A phenylalanine on a strand, with an acidic residue two places to either side, is the most distinctive feature of this site on the target, an SMI1/KNR4 family protein. The binder is a helical miniprotein of 74 residues. Nothing here is measured: structures and outcomes alike are predictions.

Target sequence: MKIKELIEKLEQKSSHQFLKAVSKPEFPFPLPQDLEFFYENYEYAILNIDTSCEIRISSLSELQPTNQILYPADDVIWEELADDISNDWFMIASSQEFSQYISIDLNEKRFGFCYDSFIETHATPDESPIIAKSFTELLEKLVSNEKEWFWLDSSFQSYGDAYEDE

Starting binder: RRLRFYFRGNEEIAEKAERVMDAMEEQYDEVESDEEIEEAVYRIIEEQGISPDDFSQEDLNVLKGYLFYLVKRR

The binder meets the target mainly through its first and fourth helices. Mutations always refer to the binder, and each trial is compared with the incumbent, the best design so far.

Trial 1 makes L3→I/Y69→R, and the predicted grip is far tighter than before. On the fourth helix, Y69 rests against target F118 and L152. Arginine keeps that packing, hydrogen-bonds to target Q100 and forms a salt bridge with D116. On the first helix, I3 makes less contact than leucine did, so arginine seems the likelier contributor, though neither mutation is tested alone. Both carry forward.

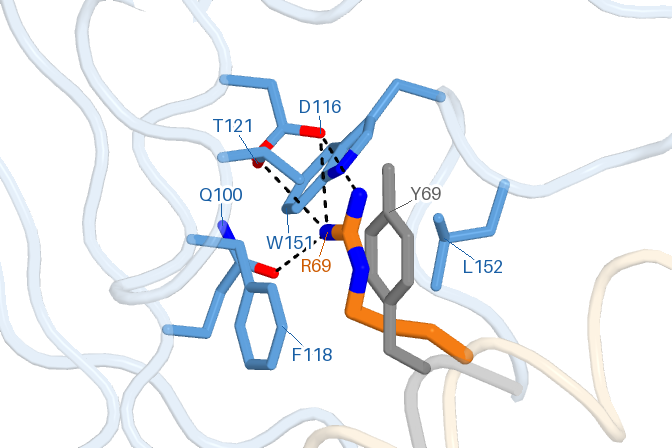
Y69→R, with the old side chain gray, the new one orange, and target residues including Q100, D116 and F118 blue. The close-ups each come from a single predicted structure, whose polar contacts are dashed; the discussion ignores those that don't recur across predictions.

Trial 2 is E58→T/R69→V, which, judged against the incumbent, diminishes predicted binding. Position 58 only grazes target S99 either way. Valine still touches target F118 and L152 but has no polar tip for Q100 or D116, which probably explains the loss. The incumbent stays.

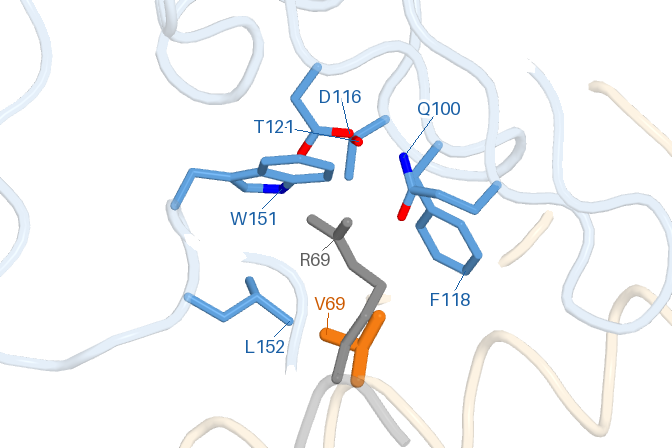
R69→V beside target Q100, D116, F118 and L152.

Under R69→Q/R73→S, trial 3, modelled binding is essentially unaffected. Both arginines give up salt bridges to target D116, but glutamine retains the Q100 hydrogen bond and the packing, while binder R2 gains polar contacts. Either those compensate or the charge pairing is dispensable. The pair is not kept.

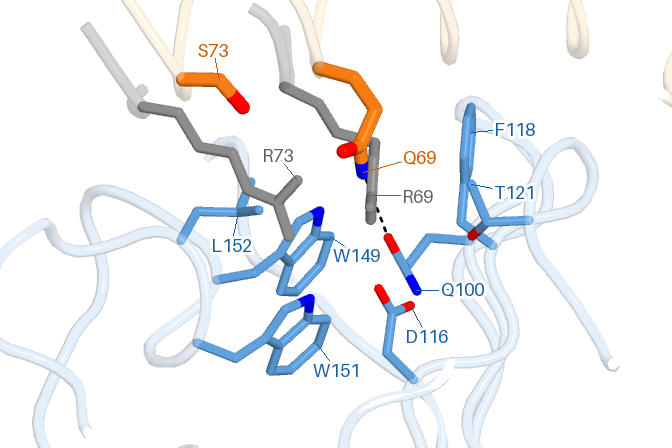
R69→Q/R73→S near target Q100, D116 and L152.

Trial 4 brings K64→H/G65→Y/R69→Y/K72→L, and this variant is predicted to bind far worse. It has no reliable placement on the target, so only the old contacts can be read. The mutations remove the charged partners of target E97 and D116 and put a ring where glycine lay close to target F98 and F118. Any of these could hurt, and all are dropped.

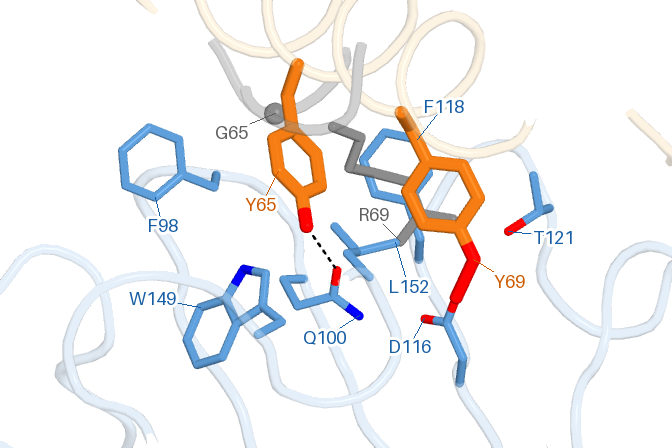
R69→Y and G65→Y among target F98, Q100, D116 and F118.

In trial 5, computed binding with F5→R/R69→Y worsens. On the first helix, R5 keeps phenylalanine's contact with target I77 and adds hydrogen bonds, including to target Y71 and T124. Y69 hydrogen-bonds to target D116 but loses the salt bridge and the link to Q100. That loss may outweigh the new bonds, and the incumbent stands.

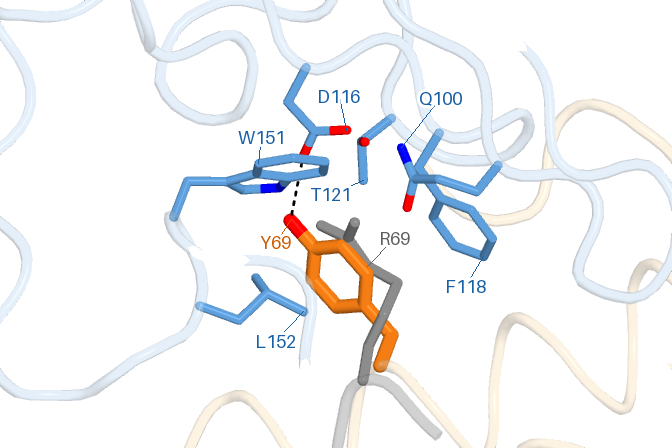
R69→Y facing target Q100, D116 and F118.

Trial 6 tests R2→F/F5→S/R69→E/R73→V, and the predicted verdict is a large loss. No dependable complex emerges. Glutamate would put a negative charge beside target D116 just as the neighbouring arginine disappears, and serine cannot cover target Y71 and I77 as F5 did. These plausible causes cannot be separated, and nothing is retained.

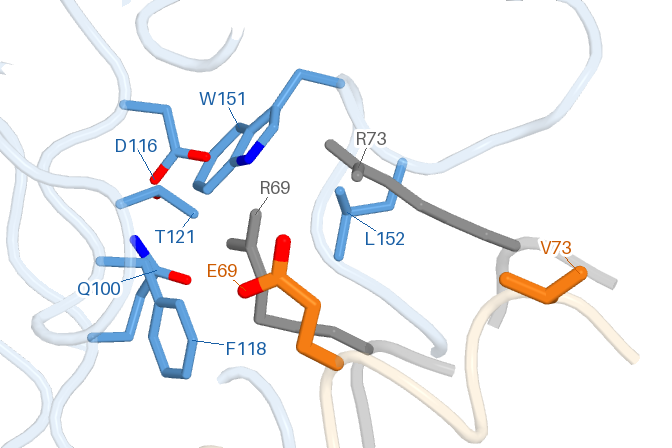
R69→E and R73→V by target D116, F118 and L152.

Trial 7 makes I3→L/V62→L, and the expected grip is hardly tighter or looser than before. Like valine, L62 bonds to target S99 through its backbone and leans on I119, while L3 eases away from target E120. These conservative swaps are not adopted.

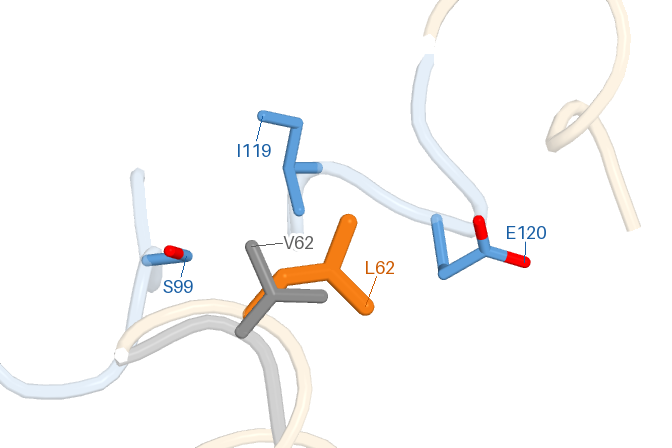
V62→L with target S99, I119 and E120.

Trial 8, R8→N/G65→I, greatly diminishes predicted binding relative to the incumbent. Loop residue 8 loses its salt bridge to target D75. I65 does pack against target F98 and F118, but its binder neighbours N61, V62 and K64 lose contacts with target Q96, S99 and E97, respectively. I suspect the branched side chain props the helix away, although the lost salt bridge may matter too. Both are discarded.

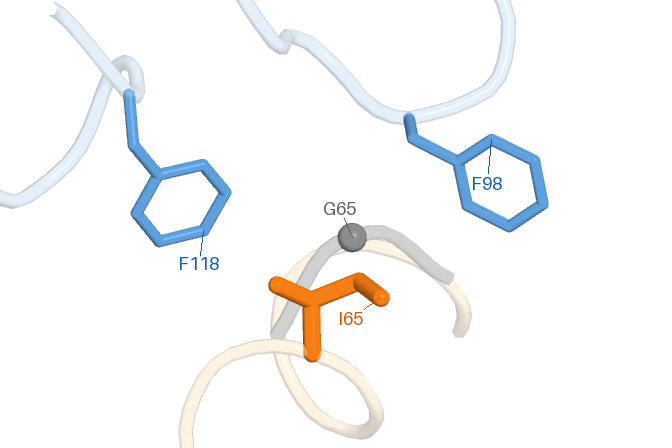
G65→I against target F98 and F118.

Under V62→P/R73→S, trial 9, predicted binding is about the same. Proline has no amide hydrogen, and the backbone bond to target S99 gives way to packing. Serine loses the salt bridge to target D116, while binder R1 and R2 engage target E120, perhaps balancing the account. The incumbent remains.

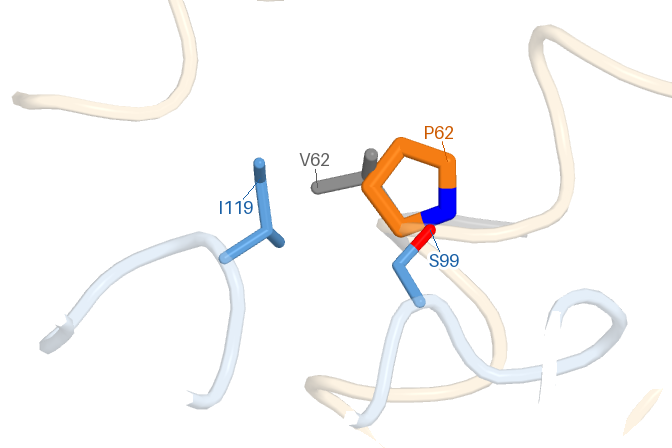
V62→P next to target S99 and I119.

Trial 10 brings F5→Y/F68→L, and this variant is predicted to bind better. Y5 keeps target I77 but leaves target Y71. On the fourth helix, L68 keeps target F98 and W149 but leaves target S52 and L152. Leucine may fit more easily against those aromatic rings, but the contacts do not explain the gain. Both mutations join the incumbent.

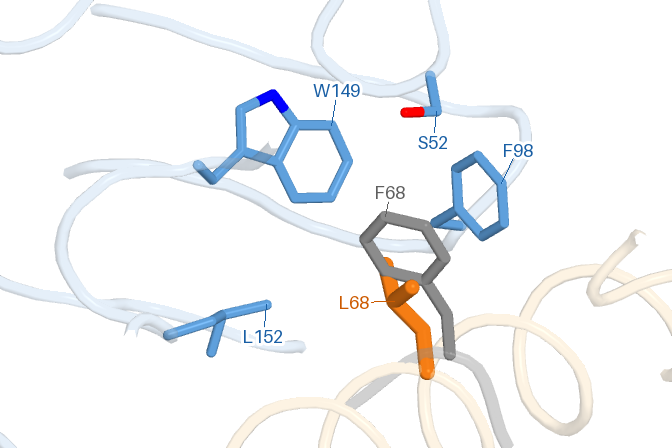
F68→L amid target S52, F98, W149 and L152.

In trial 11, modelled binding with R2→K/I13→L/D54→E/V62→P improves. Where R2 only brushed the target, K2 settles against target E120 and hydrogen-bonds to it through its own backbone, also bonding to T124 and the backbone of H122 and A123. A lysine ammonium group suits such a loop of oxygen acceptors. Binder R1 also pairs with E120, P62 rests on target S99, and L13 and E54 make no lasting contact. Since proline appeared in a neutral trial earlier, lysine is a tempting explanation, but it is not isolated. All four carry forward.

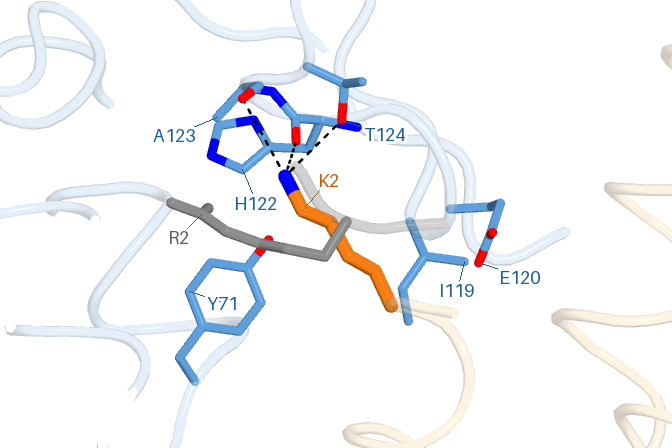
R2→K, with the old binder laid onto the new pose, near target E120, H122, A123 and T124.

Trial 12 tests R1→H/Y6→S/P62→N/R69→A, and the computed verdict is a large loss. The variant cannot be placed with confidence. Alanine is too short for arginine's network around target Q100 and D116, and the side chains meeting target E120, I119 and S99 change at the same time. The damage may well be shared, and the set is rejected.

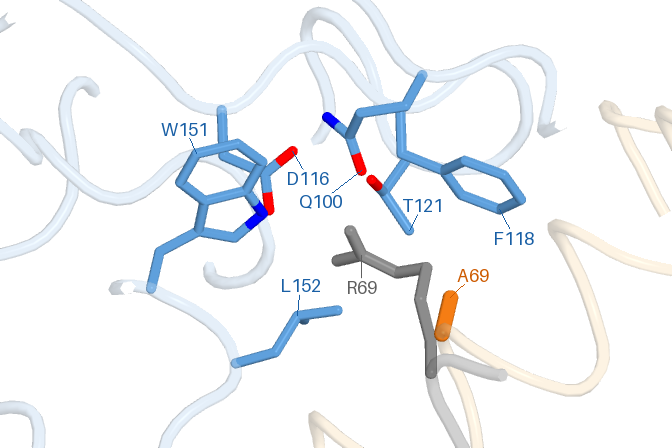
R69→A, with the variant laid onto the earlier design's pose, near target Q100, D116 and F118.

Trial 13 makes R69→M/K72→Y, and the predicted grip is looser than before. Methionine keeps only the contact with target F118. Y72 still lies against target E148 and L152 but cannot form lysine's salt bridge to E148. Packing alone seems a poor substitute at this acidic patch, and the incumbent is unchanged.

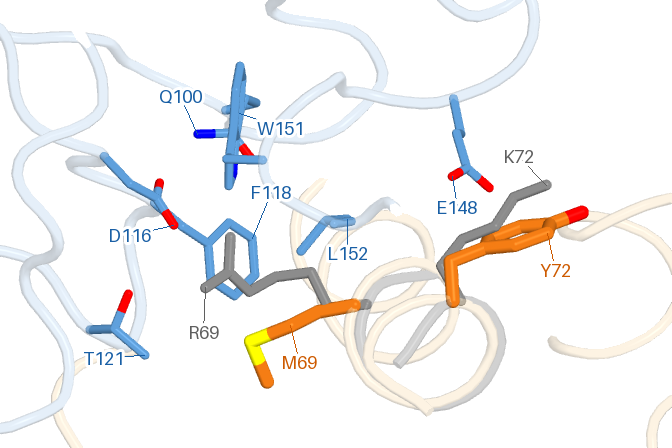
R69→M/K72→Y with target D116, F118, E148 and L152.

Trial 14, K2→R/M24→I, confers no real change in predicted binding against the incumbent. Arginine keeps the bonds to target E120 and H122, trading A123 and T124 for target Y71 and I77. Position 24, on the second helix, stays off the interface. Either basic residue apparently serves at position 2, which cautions against crediting lysine alone in trial 11. Neither mutation is kept.

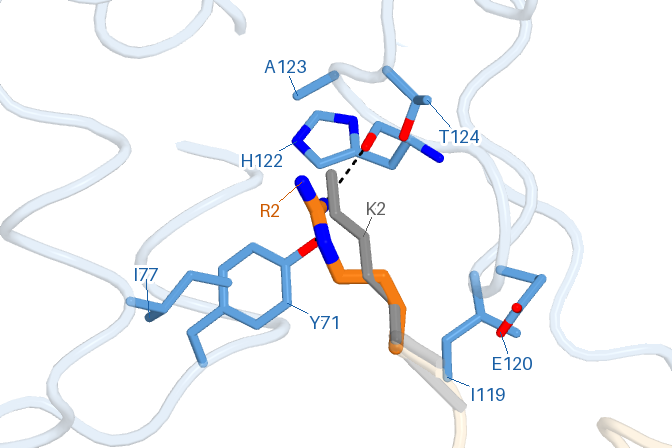
K2→R beside target Y71, I77, E120 and H122.

Under P62→N/K64→R, trial 15, modelled binding is worse. Asparagine hydrogen-bonds to target S99, but R64 exchanges the salt bridge with target E97 for a bond to its backbone. Binder Y5 also loses contacts with target Y71, P72 and D75. These losses probably exceed the gains, and the incumbent stays.

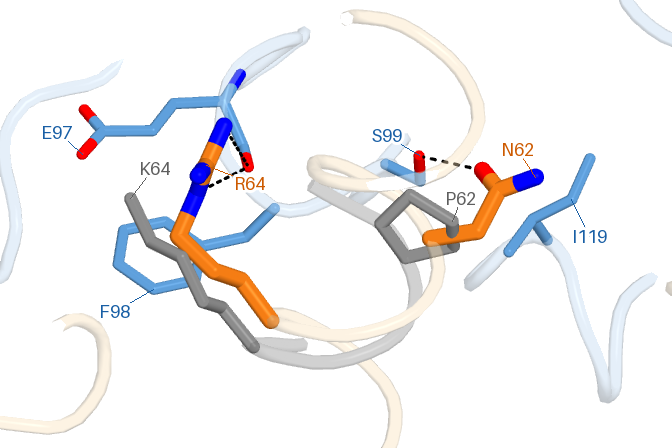
P62→N/K64→R along target E97, F98 and S99.

In trial 16, predicted binding with Y5→D/L68→R holds. Aspartate gives up tyrosine's contacts with target Y71, P72, D75 and I77. R68 still lies on target F98 and W149, adding a salt bridge to E148 and a bond to the backbone of target S52. A loss and a gain may be cancelling, and the pair is not adopted.

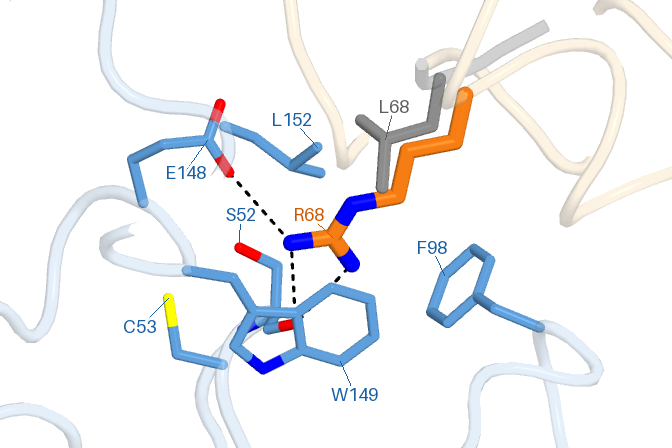
L68→R among target S52, F98, E148 and W149.

The best design is therefore that of trial 11, carrying R2→K/L3→I/F5→Y/I13→L/D54→E/V62→P/F68→L/Y69→R. It is predicted to bind far better than the start, with a confidently modelled interface.

Final binder: RKIRYYFRGNEELAEKAERVMDAMEEQYDEVESDEEIEEAVYRIIEEQGISPDEFSQEDLNPLKGYLLRLVKRR

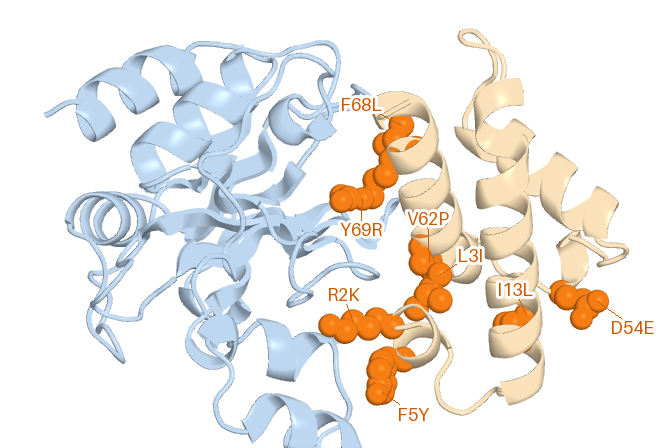
The final complex, with the target pale blue, the binder pale orange and side chains that differ from the start as orange spheres.

The predictions favor, above all, a long side chain with a polar tip at binder position 69, lying across target F118 and L152 and reaching Q100. Arginine also pairs with target D116, and glutamine is the only replacement seen without a loss. Nearby, they favor lysines at 64 and 72 for target E97 and E148, leucine at 68 against target F98 and W149, and glycine at 65, where room appears scarce. Position 62 accepts valine, leucine or proline, and R73 looks dispensable. On the first helix, they favor a basic residue at 2 for the target loop from E120 to T124, with tyrosines at 5 and 6 covering target I77 and I119.

Because every mutation comes with others, the warnings are inferences too: avoid bulk at 65, a hydrophobic, aromatic or acidic residue at 69, and swaps that give up the salt bridges made by 64 and 72.